The target is a JAB domain-containing protein from Hyphomicrobiales.

Target sequence: MIVYPVGTSGQTLLFHAKVIGWFERHQQLRWWQREAGGQLFARFEGDVIHVVEATGPRRTDRRGRSSYEPDRRAEQREIDERFPLGLHFIGDWHTHPEDHPIPSYLDLRSTAEGVRRSHHVLNAFVMAIVGRVSLPSGLLISLHDGVTQHDLRPAPPAFGNPPDRG

Starting binder sequence: MSDEELNEEEFEPESTEEAKEVFARVAEKIIKDERLREALLYFLENDPEDRFDETMEELDKRYPKLARLFIKVFDFVFFR

A model of the two together, with the target as the first chain:
């Protein structure tokens, strides 16, 4: 589980272990691996935004070693299927073949446009970019509020024990 | 021909069709397993979908230089 305080809002973005494990399974650690990506879904509980699911990649996505283009129709189906279950679309994720990811120009533009489609109390769009270094160091989490993009920093670990992975 | 004899760095095709033909010819000389060879040729004509990583893991383990050639061909065909 990795915790990201959200600026001055008093909210907290909490990535559940299942989601972190999903990012780790798709890290481009082998030289031939293609970029993967998908959507992030959350439950809102007070000031805590629980990121509980990452979708994708899908068979219909276009994936190269340094490019990722999602199937837009599959994305919409995922959103529609999850909304009645209380799972809200809050952003997307994808991998980069670099150790410490830097957003592309297209990443920045698509993040700004996603805010209007994310009807929730956060009023922002989350972008997770997964690099090759162990998480959280290899994870870039940014939030775009419709005006400005904010790179988030993870909260310091409260304990020395790693999460159970087995 | 063996995988150790392959020089994947000399790959210099002028077209996607040539790239596919070069790979097919080399793969026939190196890979004895028809299943593996046919999967790789299928990937050059179609999106690999969810079989890509498993197939590449096998190819890289068994024929590492051919794996490098395949990726150069795949990138040339789909992502120049």
């Amino acid at each position: 589980m990795i915790v990201y305080p959200v600026g001055t809002s008093g909210q907290t973005l909490l990535f559940h272990a299942k989601v972190i494990g999903w990012f780790e399974r798709h890290q481009q650690l082998r030289w031939w691996q293609r970029e993967a990506g998908g959507q992030l879904f959350a439950r809102f509980e007070g000031d805590v935004i629980h990121v509980v699911e990452a979708t994708g990649p899908r068979r219909t996505d276009r994936r190269g070693r340094s490019s990722y283009e999602p199937d837009r129709r599959a994305e919409q189906r995922e959103i529609d299927e999850r909304f009645p279950l209380g799972l809200h679309f809050i952003g997307d994720w994808h991998t980069h073949p670099e150790d410490h990811p830097i957003p592309s120009y297209l990443d920045l533009r698509s993040t700004a446009e996603g805010v209007r489609r994310s009807h929730h109390v956060l009023n922002a769009f989350v972008m997770a970019i997964v690099g090759r270094v162990s998480l959280p160091s290899g994870l870039l989490i940014s939030l775009h509020d419709g005006v400005t993009q904010h790179d988030l920093r993870p909260a310091p670990p409260a304990f020395g024990n790693p999460p159970d992975r087995g | 021909m063996s995988d150790e004899e392959l020089n994947e760095e000399e790959f210099e095709p002028e077209s996607t069709e040539e790239a596919k033909e070069v790979f097919a010819r080399v793969a026939e000389k190196i890979i004895k397993d028809e299943r593996l060879r046919e999967a790789l040729l299928y990937f050059l004509e179609n999106d690999p979908e969810d079989r890509f990583d498993e197939t590449m893991e096998e190819l890289d383990k068994r024929y590492p230089k051919l794996a490098r050639l395949f990726i150069k061909v795949f990138d040339f065909v789909f992502f120049r």

All structures and binding effects described here are computed predictions, and none has been measured.

Step 1 makes two mutations in a binder loop, D to N at position 47 and E to N at position 49. D47 has no steady target contact, while E49 lies against the target's R59 and forms a salt bridge with it. The pair is predicted to boost binding greatly and becomes the baseline. N47 hydrogen-bonds to the backbone of R59, N49 only grazes that residue, and the binder's P48 and F74 now rest on the target's R34. Neutral amides may let the loop settle better, though neither mutation can be credited alone.

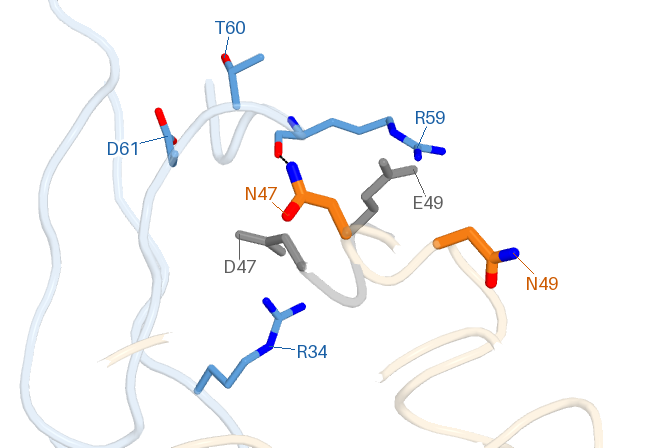
D to N at position 47 and E to N at position 49, with old side chains gray, new ones orange, and target residues R34, R59, T60 and D61 blue. Throughout, dashed lines are the polar contacts of just the one model drawn; the discussion ignores those that don't recur across predictions.

Step 2 changes E to P at position 34, in the binder's helix 2, and P to D at position 48. E34 has no stable contact, and P48 rests on the target's R34. By the score, the variant is far inferior. No reliable pose emerges. Proline may disrupt the helix, but the two effects cannot be separated.

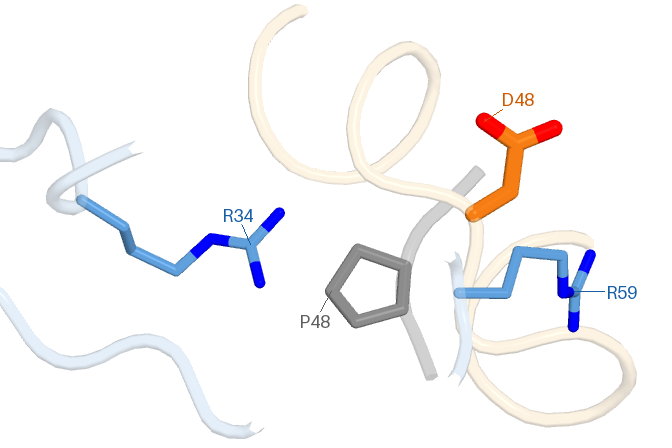
P to D at position 48, overlaid on the earlier pose, near target R34 and R59.

Step 3 combines D to W at position 50 with D to V at position 60. The loop's D50 has no lasting contact, whereas D60, in helix 3, touches the target's W31 and W32 and hydrogen-bonds to W31. The combination is predicted to be very harmful. Its placement is uncertain, and either the added bulk or the loss of polar groups could be responsible.

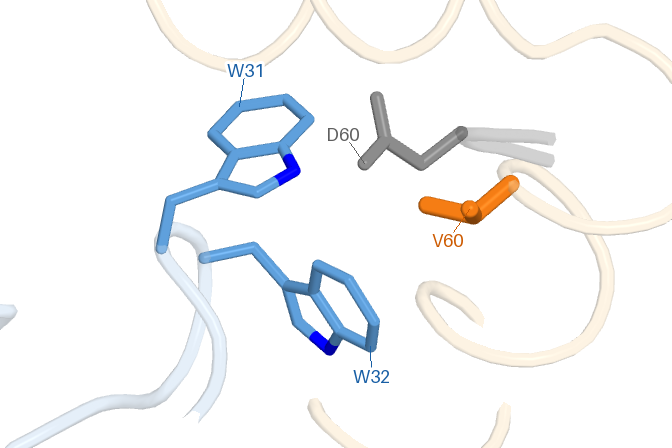
D to V at position 60, beside target W31 and W32.

Step 4 changes M to E at position 56, where helix 3 leans on the target's W32. Predicted binding diminishes sharply, and no dependable pose is found. Methionine's flexible, nonpolar chain probably suits the indole ring better than a carboxylate, which is costly to shield from water.

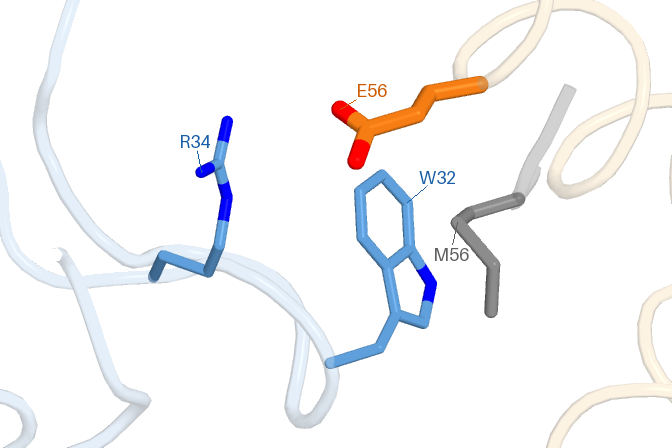
M to E at position 56, overlaid on the earlier pose, near target W32 and R34.

Step 5 repeats D to W at position 50 and D to V at position 60, adding D to E at position 75. D50 is free, D60 meets the target's W31 and W32, and D75, in helix 4, forms a salt bridge with the target's R65. The trio is far inferior by the score and has no credible pose. The first two mutations already fare badly together, so this says little about E75.

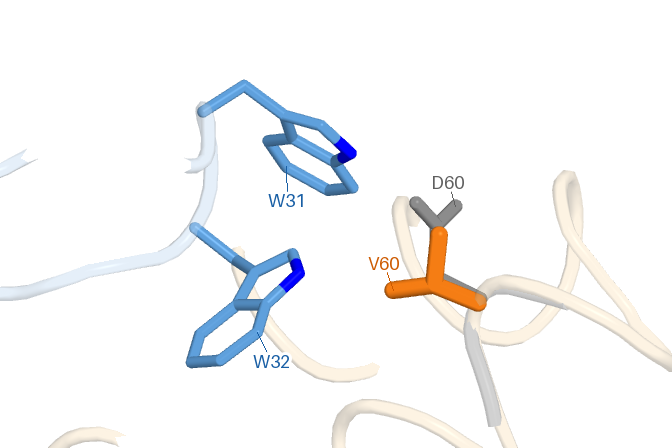
D to V at position 60, superimposed on the earlier pose, with target W31 and W32.

Step 6 changes D to R at position 75, the partner of the target's R65. The mutation is predicted to be strongly harmful. The binder has no convincing placement, plausibly because two positive charges now face each other.

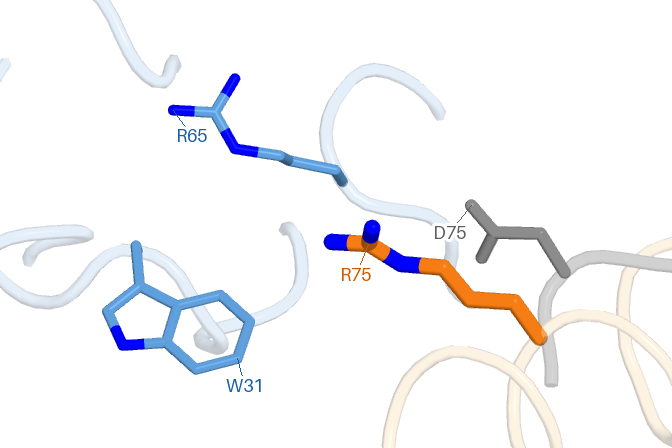
D to R at position 75, near target W31 and R65.

Step 7 tries D to E at position 75 alone, again at the salt bridge to R65. This is predicted to boost binding and joins the baseline. E75 keeps the bridge, and its extra methylene may give the carboxylate a more comfortable reach.

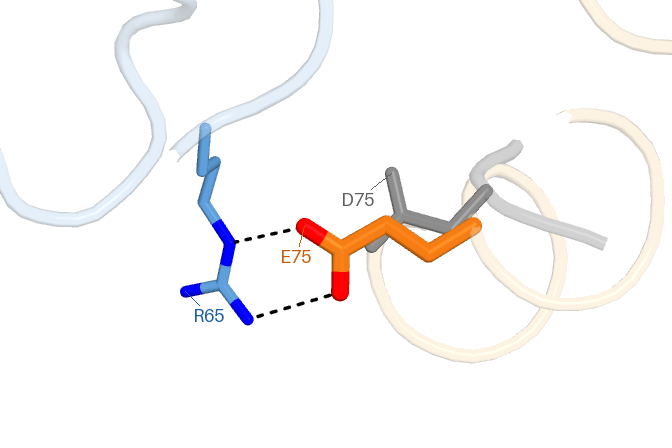
D to E at position 75, facing target R65.

Step 8 changes E to P at position 75, where glutamate now pairs with R65. The result is far inferior by the score, with no trustworthy pose. Proline removes the charge and a backbone hydrogen-bond donor, so both the bridge and helix 4 probably suffer.

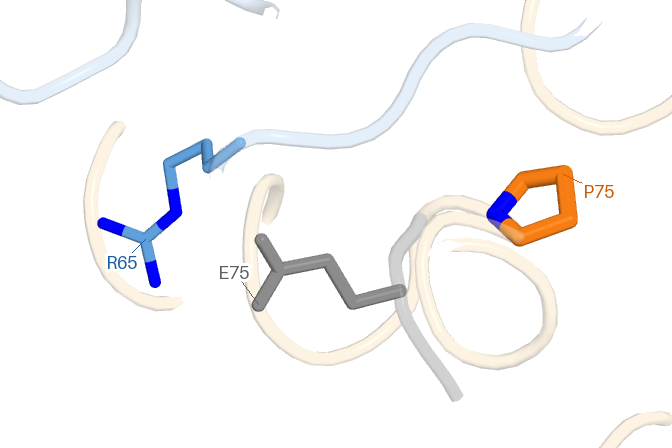
E to P at position 75, overlaid on the earlier pose, beside target R65.

Step 9 brings together P to D at position 48, D to V at position 60 and F to Y at position 74. P48 and F74 both rest on the target's R34. D60 touches the target's W31 and W32, hydrogen-bonds to W31 and forms a salt bridge with R30. The set is predicted to be helpful and becomes the baseline.

D48 now forms a salt bridge with the target's R59, V60 keeps only the W32 contact, and Y74 hydrogen-bonds to R34. N47 gains a bond to the target's T60 backbone, and N49 gains bonds to R34 and the R58 backbone, while the binder's I71 leaves W32. The richer polar network may outweigh the losses, though no single mutation is isolated. Since D48 and V60 are tolerated here, suspicion for their earlier results shifts toward their companions, P34 and W50.

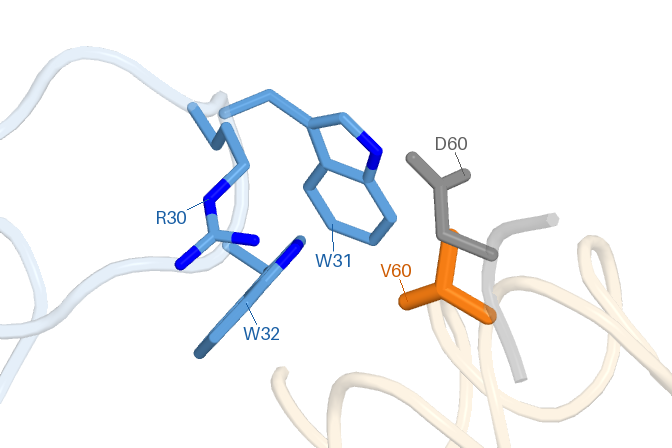
D to V at position 60, with target R30, W31 and W32.

Step 10 changes V to I at position 60, which sits against the target's W32. The mutation is predicted to diminish binding greatly. I60 reaches both W31 and W32, but N49 loses its bond to the R58 backbone and the binder's F79 leaves the target's E69. The extra carbon may shift the whole binder, although the contacts explain so large an effect poorly.

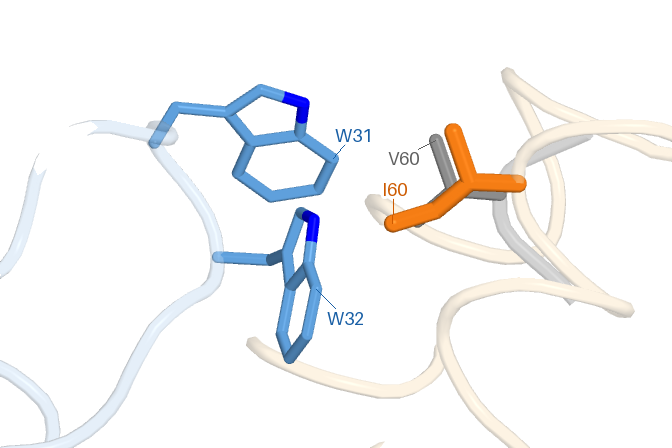
V to I at position 60, beside target W31 and W32.

Step 11 changes F to N at position 79, in the binder's tail, where the ring covers the target's R62, R63, G64, S67 and E69. By the score, this is greatly inferior. N79 offers only a hydrogen bond to the R63 backbone. The binder's loop also rearranges, with D48 and N49 each losing a contact with R59. A small amide apparently cannot replace a broad aromatic face on these strands.

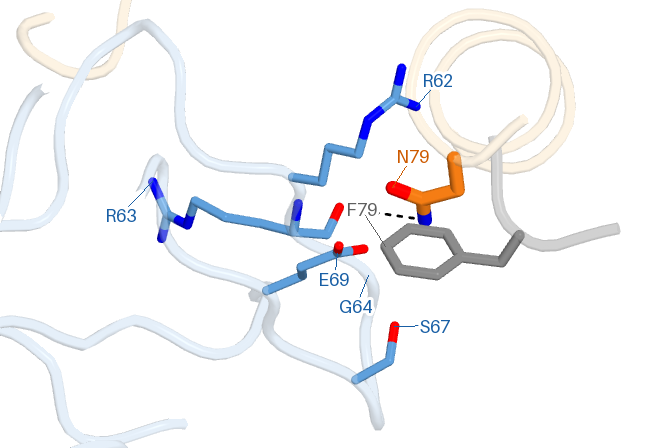
F to N at position 79, near target R62, R63, G64, S67 and E69.

Step 12 makes three mutations: N to D at position 47, N to D at position 49 and E to D at position 75. N47 bonds to the target's T60 backbone, and N49 to R34 and the backbone of R58, R59 and D61. E75 lies along R65, bonding to its backbone and its charged tip. The variant is predicted to be very harmful.

D47 forms a salt bridge with R34, and D49 with R34 and R63, but the backbone bonds disappear and D75 only brushes G64 and R65. Aspartate's side chain cannot donate hydrogen bonds as asparagine's does, and it is shorter than glutamate's. Either difference may matter more than the added salt bridges.

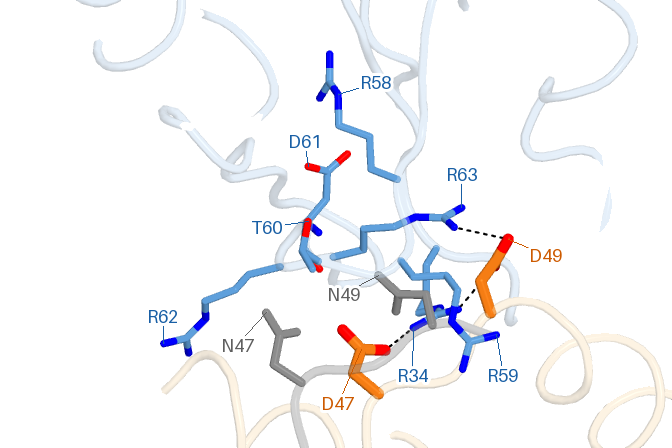
N to D at positions 47 and 49, with target R34 and R58 through R63.

Step 13 changes D to F at position 48, D to P at position 50 and R to N at position 68. Both aspartates touch the target's R59, D48 through a salt bridge, and R68 in helix 4 lies on the target's W31. Predicted binding falls steeply, and the pose is unresolved. Losing the bridge, stiffening the loop or uncovering W31 could each contribute.

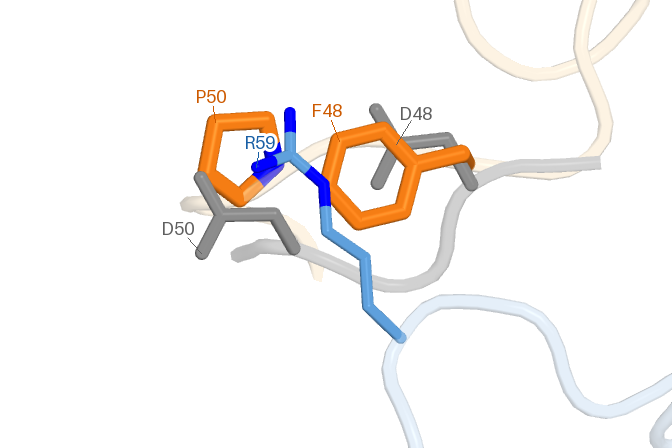
D to F at position 48 and D to P at position 50, overlaid on the earlier pose, near target R59.

Step 14 pairs F to L at position 52, in helix 3, with R to E at position 68. F52 rests on the target's R34, and R68 on W31. The pair is far inferior by the score. Both new residues keep those partners, yet the binder's Y74 loses its bond to R34, A67 leaves W31, and D53 trades W32 for a salt bridge with the target's R63. Each mutation removes a possible cation–π pairing between arginine and an aromatic ring, which may account for the decline.

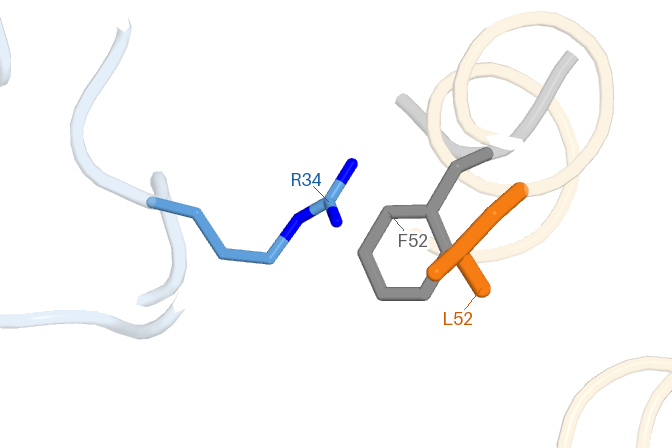
F to L at position 52, against target R34.

Step 15 combines N to F at position 47 with F to L at position 52. N47 bonds to the target's T60 backbone, and F52 lies on R34. These mutations are predicted to diminish binding substantially. F47 meets the target's R62 in place of the backbone bond, L52 stays on R34, D53 again pairs with R63, and F79 slips off E69. L52 appears in two poor variants, which casts doubt on it without isolating it.

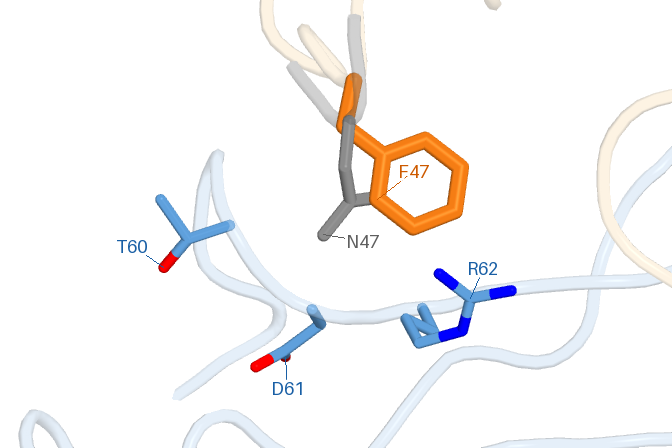
N to F at position 47, near target T60, D61 and R62.

The best design comes from step 9 and carries N47, D48, N49, V60, Y74 and E75. It is far superior to the start by the score, and its interface is predicted with confidence.

Final binder sequence: MSDEELNEEEFEPESTEEAKEVFARVAEKIIKDERLREALLYFLENNDNDRFDETMEELVKRYPKLARLFIKVYEFVFFR

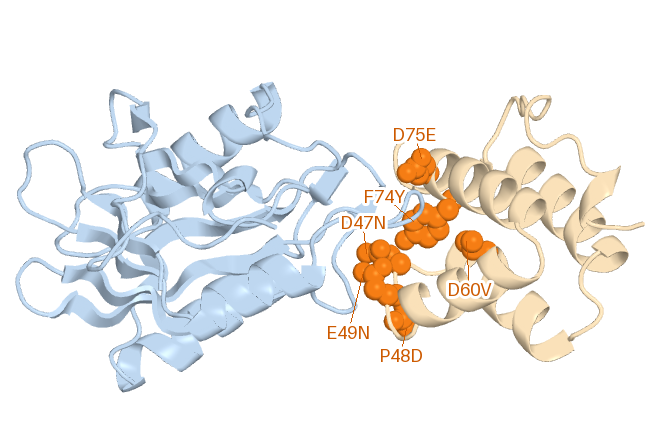
The final complex, with the target pale blue, the binder pale orange and side chains that differ from the start shown as orange spheres.

For this target, the predictions favor a polar binder loop along its R58 to D61 stretch, with amides at positions 47 and 49 for backbone bonds and an acid at 48 for R59. Against the target's W32 they favor nonpolar M56 and compact V60, with E57 pairing with R30, while A67 and R68 cover W31. The target's R34 appears to suit aromatic F52 and hydrogen-bonding Y74, although support for these and for the loop comes from combined mutations. Single mutations give clearer support for long, acidic E75 at R65 and aromatic F79 on the strands.

The predictions disfavor E at position 56, I at 60, R or P at 75 and N at 79. More tentatively, they argue against bulky rings or proline in the loop at 47 to 50, and against giving up its backbone hydrogen bonds for extra salt bridges, however rich in arginine the target surface is.